The target was the bacterial Transcriptional coactivator p15 (PC4) C-terminal domain-containing protein.

Target sequence: MSAQLIFRDKYIYTNGAIREMVIWRLPDTDSERPHGLKYRLYYGHSDKCLVRYDNERGKGDHRHEGSQEAPYTFISVEQLIQDFKADIERLRGNQYE

Starting antibody Fv, with VH and VL each numbered sequentially: VH: QVQLVQSGAEVKKPGASVKVSCKASGYTFKYDDMNWMRQAPGQGLEWMGWIEISKGETKYADKFQGRVTFTLDTSISTAYMELSRLRSDDTAVYYCARDKVREGRPFAYWGQGTLVTVSS VL: DVVMTQSPLSLPVTLGQPASISCRSSQSLFMPLFGTYLHWYLQKPGQSPQLLIYKASNRASGVPDRFSGSGSGTDFTLKISRVEAEDVGVYYCMQTFSVNYTFGQGTKLEIK

Computed backbone of the complex, before any changes:
């Protein structure tokens, strides 16, 4: 069976920045995604990613910010969402108004 | 200002297909979804699915999977919903509705509705 | 699928009096830090539906402040502080938390 889309949300901020969240349930767990979820959480502009959380095949759970890429420790969907929101808030501070 | 104008009413026989158009004007945001709903006479609203305007990706409600197809003609800002193998219980008013993603408002803009009557 | 249950299904109200409509979901519609994915629509007689309230409590543009939404988790309420003749129609709650969007059955508001 293919991955099942279980959550999807899009938002566009006043300055044109895009926030997109997509979560799928995998039909089976694997060593890269033992929690059984596939996700992509994106914040940035159409031509420039500012922060992204994803677990595409071959890399496992990981986070991108600018040129940095690092493993991400998945705890729960709730913690993932909190970490993503904290990054957005930090990046959007007063300098992005 | 955004407007959604749908094609006119249709009368179909069981087994036929229908294609409803929804033309957008005053629209500038490419990230919105176009949603399709229907409402049988005297009944409530039922969501049929969405098509993403920018990429053409679709999601169909399980009930309609295999019978409905959403398409776009972006050159004329028009979305289409085609429902095949019509039955008498497909008689309904069909609506298109579009999100306002900038404010996170689902189905902020609605078309006027298209009555499709399926009768033998 | 998420089941949305409205009550009452028929709501006769005296002009100028308050009205209250309940909506319950079969699962939580709350996403931490991003809010509640529950929305309210009004379909006036002979018209297309129009958005009233989004994300449980935010009034859409042009909606009078006599309309308010509240609730969280699985229990939601739409209130009209003083019903006017133009408020007649069918009210629907709808959720967009799940990828299969669902509407409540509708509540028909009438002036008695």
């Amino acid at each position: 069976m293919s991955a099942q889309l279980i959550f999807r949300d899009k938002y566009i901020y006043t300055n044109g920045a895009i926030r997109e969240m997509v979560i799928w349930r995998l039909p089976d767990t694997d060593s890269e995604r033992p929690h059984g979820l596939k996700y992509r959480l994106y914040y940035g502009h159409s031509d420039k990613c500012l922060v992204r959380y994803d677990n595409e095949r071959g890399k496992g759970d990981h986070r991108h910010e600018g040129s940095q890429e690092a493993p991400y420790t998945f705890i729960s969907v709730e913690q993932l969402i909190q970490d993503f929101k904290a990054d957005i808030e930090r990046l959007r501070g007063n300098q992005y108004e | 200002q955004v407007q959604l104008v749908q094609s006119g009413a249709e009368v179909k026989k069981p087994g036929a297909s229908v294609k409803v158009s929804c033309k957008a004007s005053g629209y500038t945001f490419k990230y919105d979804d176009m949603n399709w709903m229907r409402q049988a006479p005297g009944q409530g609203l039922e969501w049929m699915g969405w098509i993403e305007i920018s990429k053409g990706e679709t999601k169909y409600a399980d009930k309609f999977q295999g019978r409905v197809t959403f398409t776009l003609d972006t050159s004329i800002s028009t979305a289409y919903m085609e429902l095949s193998r019509l039955r008498s219980d497909d008689t309904a008013v069909y609506y298109c509705a579009r999100d306002k993603v900038r404010e996170g408002r689902p189905f902020a803009y609605w078309g006027q509705g298209t009555l499709v009557t399926v009768s033998s | 699928d998420v089941v949305m249950t409205q009550s009452p299904l028929s709501l006769p109200v005296t002009l100028g009096q308050p009205a209250s409509i309940s909506c319950r979901s079969s699962q939580s519609l709350f996403m931490p830090l991003f809010g509640t994915y529950l929305h309210w629509y009004l379909q006036k007689p002979g018209q297309s539906p129009q958005l009233l309230i989004y994300k449980a409590s935010n009034r859409a543009s042009g909606v009078p402040d006599r309309f308010s939404g509240s609730g969280s988790g699985t229990d939601f309420t739409l209130k009209i502080s003083r019903v006017e003749a133009e408020d007649v129609g069918v009210y629907y709650c709808m959720q967009t938390f799940s990828v299969n969007y669902t509407f409540g059955q509708g509540t028909k508001l009438e002036i008695k």

All structures and binding outcomes described here were predicted computationally rather than measured.

## VH D33R + VL V99Y

In the starting design, VH D33 in CDR-H1 formed salt bridges with target R8 and K10, while VL V99 in CDR-L3 lay against target L5, I6 and F7. The mutant carrying arginine and tyrosine at these positions was predicted to bind more weakly, so the start remained the working design. No reliable binding geometry was obtained. Arginine would probably repel the basic target residues, although its effect could not be separated from that of the tyrosine.

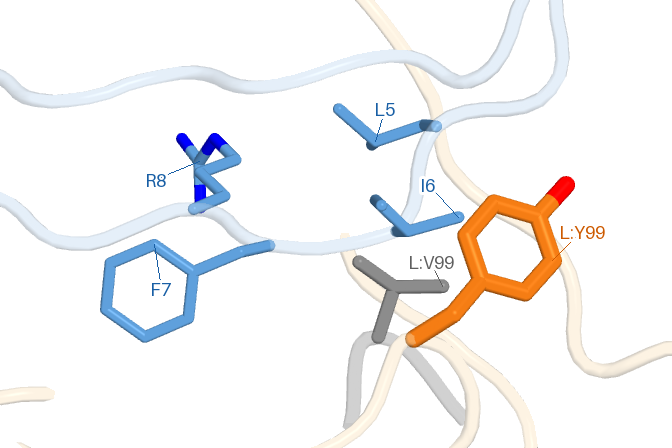
VL V99Y laid onto the earlier pose near target L5, I6, F7 and R8, with the old side chain gray, the new one orange and the target residues blue. Throughout, dashed lines are the polar contacts of just the one model drawn; only those that persist from model to model count as bonds in the text.

## VH W50Y + VL F34Q

VH W50 in CDR-H2 rested against target R8, and VL F34 in CDR-L1 contacted target R19, M21, I81 and K85. Substituting tyrosine and glutamine left computed binding about the same, and neither was kept. VH Y50 retained the packing on target R8 and added a hydrogen bond to it. VL Q34 hydrogen-bonded to target K85 but lost R19 and I81, and the backbone bond between VH V101 and target I12 disappeared. Gains and losses may have cancelled.

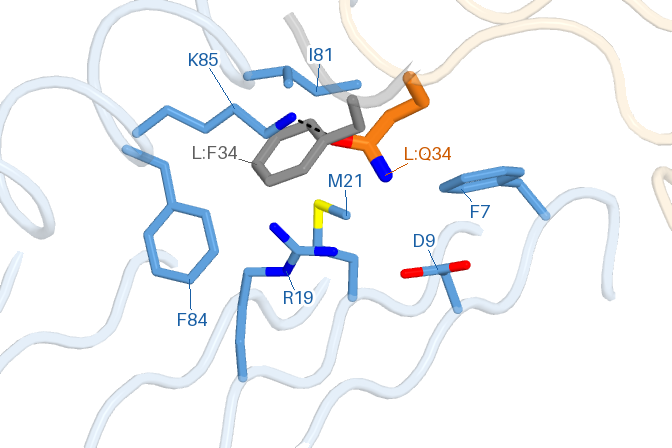
VL F34Q among target R19, M21, I81, K85 and their neighbours.

## VL F34Y

This mutation added a hydroxyl to the ring lying against target R19, M21, I81 and K85. The mutant came out level in the prediction and was set aside. VL Y34 still met target R19, M21 and I81, but no longer K85, which also lost its hydrogen bond with VL L33. The site appeared to tolerate added polarity without rewarding it.

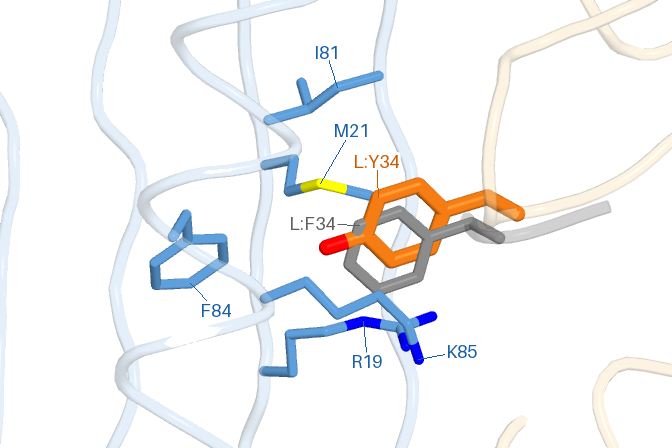
VL F34Y with target R19, M21, I81, F84 and K85.

## VH R102Y

VH R102 in CDR-H3, which leaned on target I12, was replaced by tyrosine. Computed binding went up, and the mutant became the working design. VH Y102 touched the same isoleucine, so no new partner accounted for the gain. An aromatic ring plausibly suited this hydrophobic side chain better than a flexible, charged arginine, which is costly to withdraw from water.

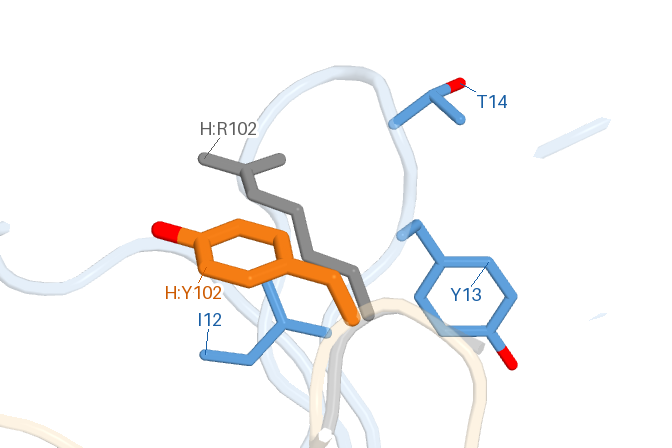
VH R102Y beside target I12, Y13 and T14.

## VL S98F

VL S98 in CDR-L3 had no consistent contact with the target. Changing it to phenylalanine made no appreciable difference to predicted binding, and the working design kept serine. The ring only grazed target I6, probably burying too little surface to matter.

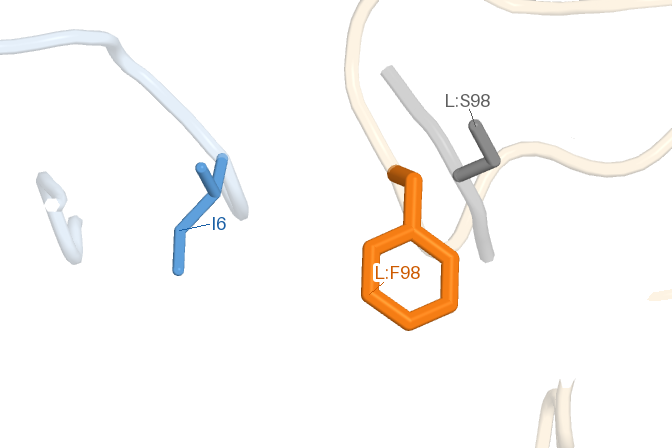
VL S98F near target I6.

## VH V101F

Phenylalanine was next introduced at VH V101, a CDR-H3 residue that fitted against target K10, Y11 and I12 and shared a backbone hydrogen bond with I12. The mutation was predicted to destabilize the complex and was dropped. The mutant could not be placed on the target with confidence. Where two backbones approach this closely, there may be room for a compact, β-branched valine but not for a phenyl ring.

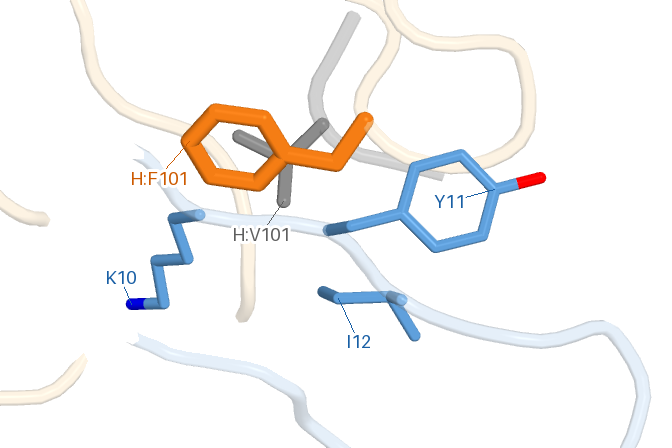
VH V101F with target K10, Y11 and I12.

## VH Y31D

VH Y31 in CDR-H1 touched target I12 and made a backbone hydrogen bond to target K10. With aspartate in its place, the mutant came out behind in the prediction and was not retained. Both contacts persisted, so they did not explain the result. A small, charged side chain may have covered the isoleucine less well, and VH K55 now lay near target R40, a possible source of repulsion.

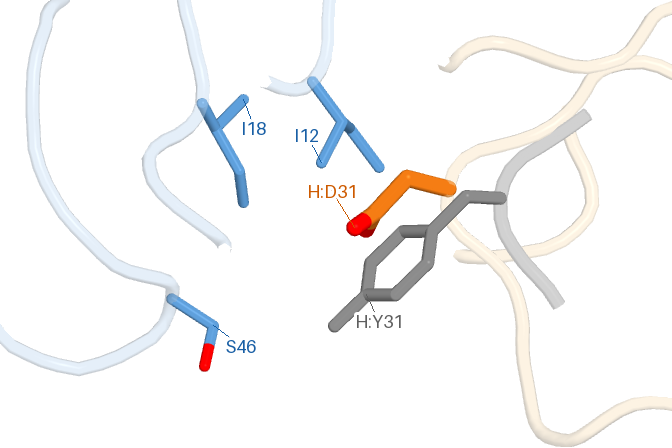
VH Y31D near target I12, I18 and S46.

## VH G104K

VH G104 in CDR-H3 made only glancing contact with target Y11. When it became lysine, computed binding went down, and glycine was kept. The decline came despite a new salt bridge to target D9 and packing against Y11. VH V101 lost its contact with target K10, which suggested that the loop may have needed the small size or backbone freedom of glycine to seat itself.

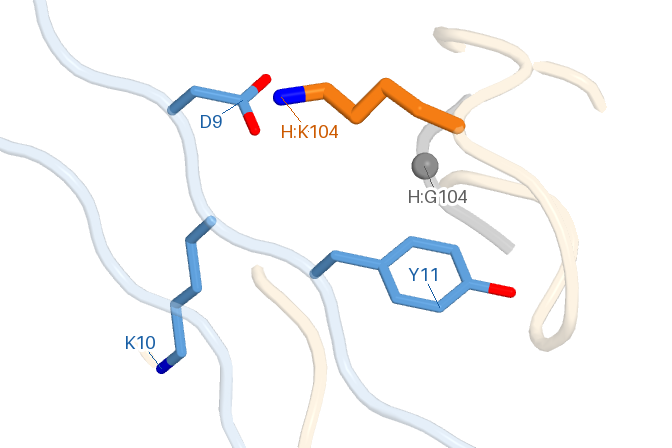
VH G104K beside target D9, K10 and Y11.

## VH D33N

In the working design, VH D33 was salt-bridged to target R8. Asparagine, which preserves the approximate shape but removes the charge, gave a mutant predicted to bind more weakly, and it was discarded. Its placement on the target was uncertain. Together with the earlier mutant containing VH D33R, this pointed to a need for negative charge at the position.

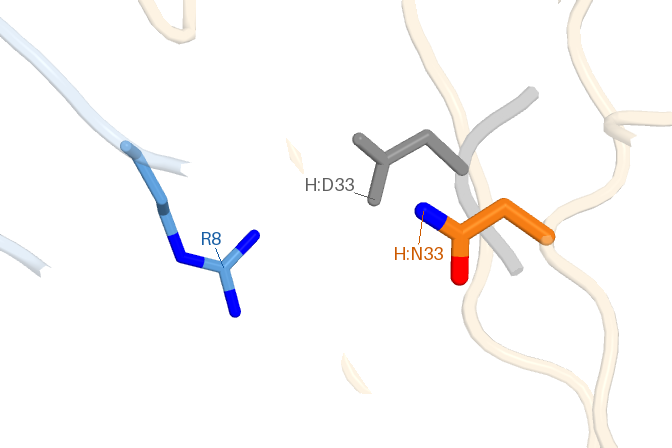
VH D33N with target R8.

## VH Y102L + VL L33M

This mutant put leucine at VH Y102, which lay on target I12, and methionine at VL L33 in CDR-L1, which contacted target Q82 and K85 and made a backbone hydrogen bond to the latter. Computed binding fell sharply, and neither mutation was carried forward. There was no dependable structure to inspect. Loss of the aromatic ring was one plausible cause, but the more flexible methionine could also have contributed.

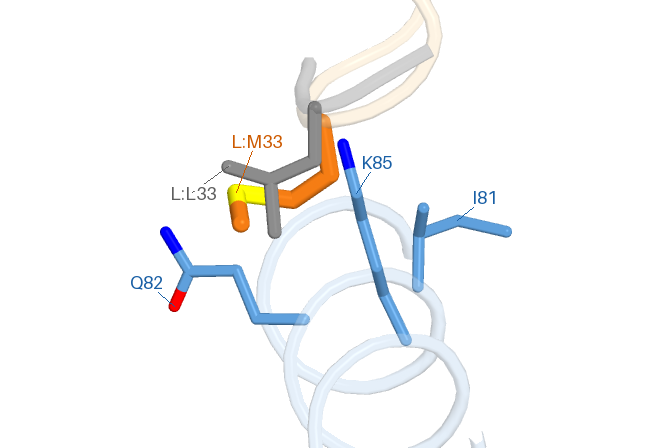
VL L33M near target I81, Q82 and K85.

## VL V99M

VL V99, whose packing in the working design was limited to target L5, was exchanged for the longer methionine. The prediction put this mutant behind, so valine stayed. VL M99 nevertheless reached across target L5, I6, F7 and R8, and the contacts alone did not account for the outcome. A β-branched residue may have been better suited to lying alongside this target strand.

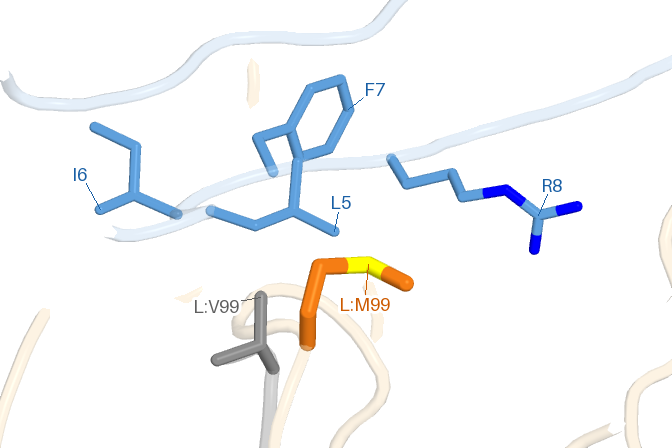
VL V99M along target L5, I6, F7 and R8.

## VH W50D

Aspartate replaced VH W50, the tryptophan resting against target R8. The change was predicted to destabilize the complex and was not adopted. No trustworthy pose emerged, even though an acid might seem a natural partner for arginine. Since tyrosine had been tolerated here in a double mutant, the position probably called for an aromatic face, which can support arginine through packing and cation–π interaction.

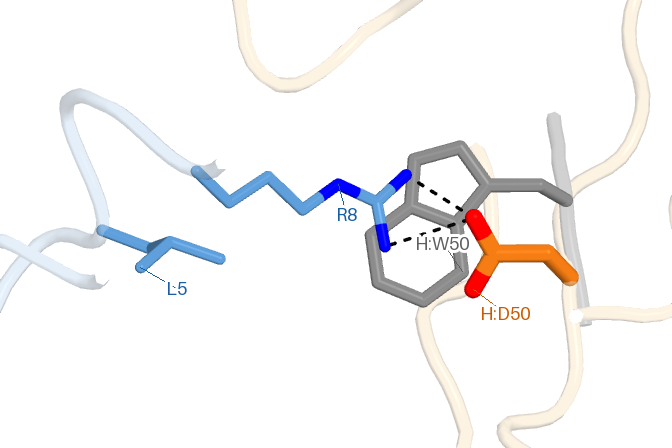
VH W50D with target L5 and R8.

## VH G104N + VL F34W

VH G104, which brushed target Y11, became asparagine, while VL F34, set among target R19, M21, I81 and K85, became tryptophan. The mutant was predicted to bind far more weakly, leaving the working design unchanged. Its contacts could not be assigned reliably. Removing glycine may again have disturbed CDR-H3, and the indole may have been too large for its site, but the pair did not distinguish these explanations.

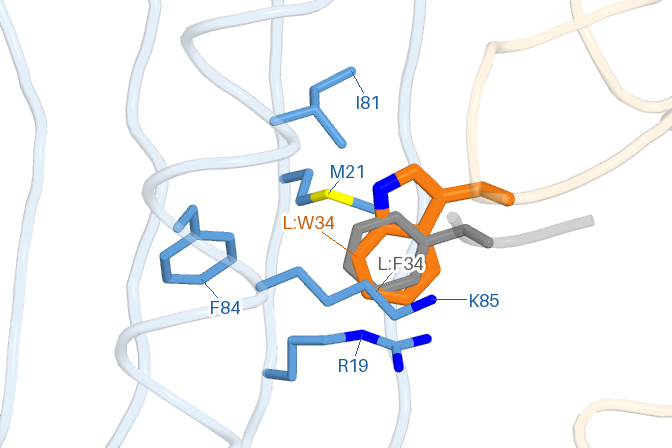
VL F34W among target R19, M21, I81, F84 and K85.

## VH F29N

VH F29 in CDR-H1 made no sustained contact with the target. Its asparagine mutant came out ahead in the prediction and became the working design, which now carried VH F29N + R102Y. VH N29 itself scarcely reached target I12, but contacts shifted elsewhere. VH E103 gained a backbone hydrogen bond with target I12, and VH D33 regained the salt bridge to target K10 seen at the start, while CDR-L1 lost packing on target E78 and Q82. The benefit was therefore probably indirect, arising from how the VH loops settled.

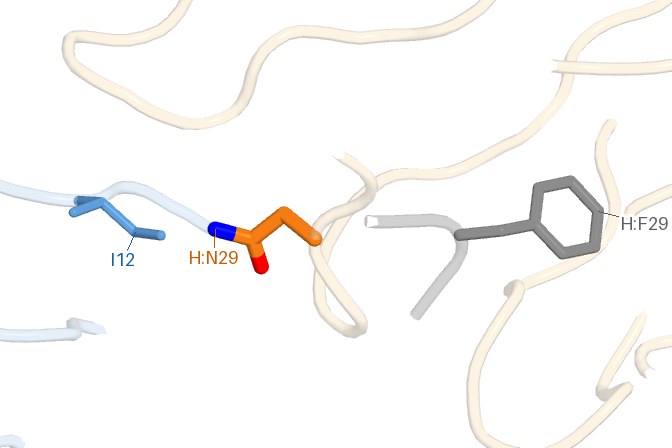
VH F29N near target I12, with the earlier binder laid onto the new pose.

## VH E103H + VL S98F

Histidine replaced VH E103 in CDR-H3, which held target I12 through the backbone alone, and phenylalanine replaced VL S98, which still lacked a steady partner. Computed binding rose markedly, and both mutations entered the working design. VH H103 preserved the backbone bond, packed against target Y13 and hydrogen-bonded to T14, whereas VL F98 again only skimmed target I6. Because VL S98F alone had been neutral, the histidine, with a ring capable of both packing and hydrogen bonding, was the likelier source of the gain. That comparison involved an earlier working design, however, and VH E103H was never tested alone.

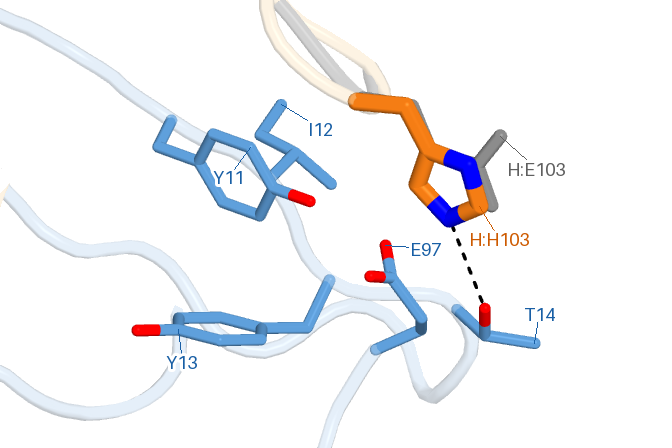
VH E103H with target Y11, I12, Y13, T14 and E97.

## VH Y102F + VH H103F

By this stage VH Y102 contacted target I12 and T14, and VH H103 engaged target I12, Y13 and T14. Converting both to phenylalanine lowered computed binding, and the pair was rejected. VH F102 kept the same partners. VH F103 lay against target T14 and E97 but lost the Y13 packing and the hydrogen bonds to I12 and T14. This implicated the loss of histidine, although a role for the tyrosine hydroxyl could not be excluded.

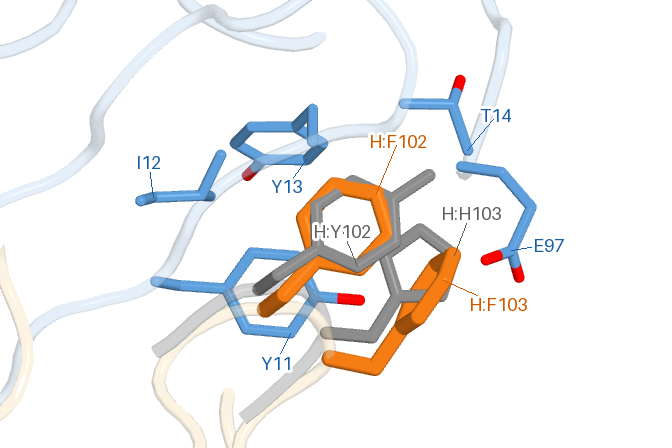
VH Y102F + VH H103F beside target Y11, I12, Y13, T14 and E97.

## VL L33Y

VL L33, lying against Q82 and K85 on the target helix, was changed to tyrosine. Predicted binding was essentially unchanged, and leucine was retained. VL Y33 extended its packing to target I81 and hydrogen-bonded to Q82, but gave up the backbone hydrogen bond to K85, apparently an even exchange.

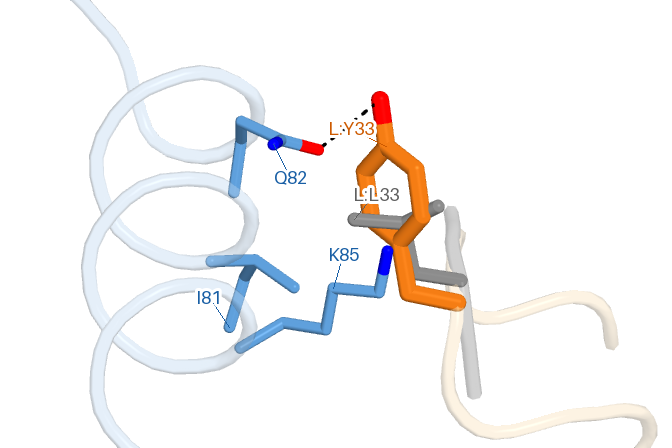
VL L33Y against target I81, Q82 and K85.

## The final design and the preferences of the target

The best design overall carried VH F29N + R102Y + E103H and VL S98F. It was predicted to bind far more tightly than the start, with a confidently modelled interface.

Final sequence: VH: QVQLVQSGAEVKKPGASVKVSCKASGYTNKYDDMNWMRQAPGQGLEWMGWIEISKGETKYADKFQGRVTFTLDTSISTAYMELSRLRSDDTAVYYCARDKVYHGRPFAYWGQGTLVTVSS VL: DVVMTQSPLSLPVTLGQPASISCRSSQSLFMPLFGTYLHWYLQKPGQSPQLLIYKASNRASGVPDRFSGSGSGTDFTLKISRVEAEDVGVYYCMQTFFVNYTFGQGTKLEIK

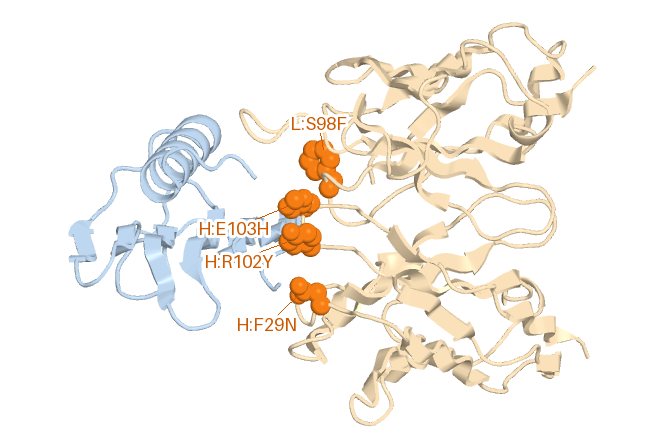
The final complex, with the target pale blue, the binder pale orange and the side chains that differ from the start shown as orange spheres.

The predictions favored a CDR-H3 that lay closely along target K10 to T14 and hydrogen-bonded to the backbone of I12. This was best served by a compact valine at VH 101, tyrosine at VH 102, the polar ring of histidine at VH 103 and glycine at VH 104. Nearby, aromatic VH Y31 covered target I12 and I18, and asparagine was preferred to phenylalanine at VH 29. The basic target residues R8 and K10 called for an acid at VH 33, with an aromatic side chain at VH 50 supporting R8.

In VL, residues M31 to F34 provided largely hydrophobic packing against the target helix and neighbouring strands, VL Y37 engaged target F7 and D9, and the short VL V99 lay beside target L5 and I6. Tyrosine was tolerated at VL 33 and 34 without predicted benefit.

The predictions argued against removing the charge at VH 33, placing aspartate at VH 31 or 50, and enlarging VH 101, VH 104 or VL 99. At the last two positions, computed binding fell even when the larger side chain reached more of the target.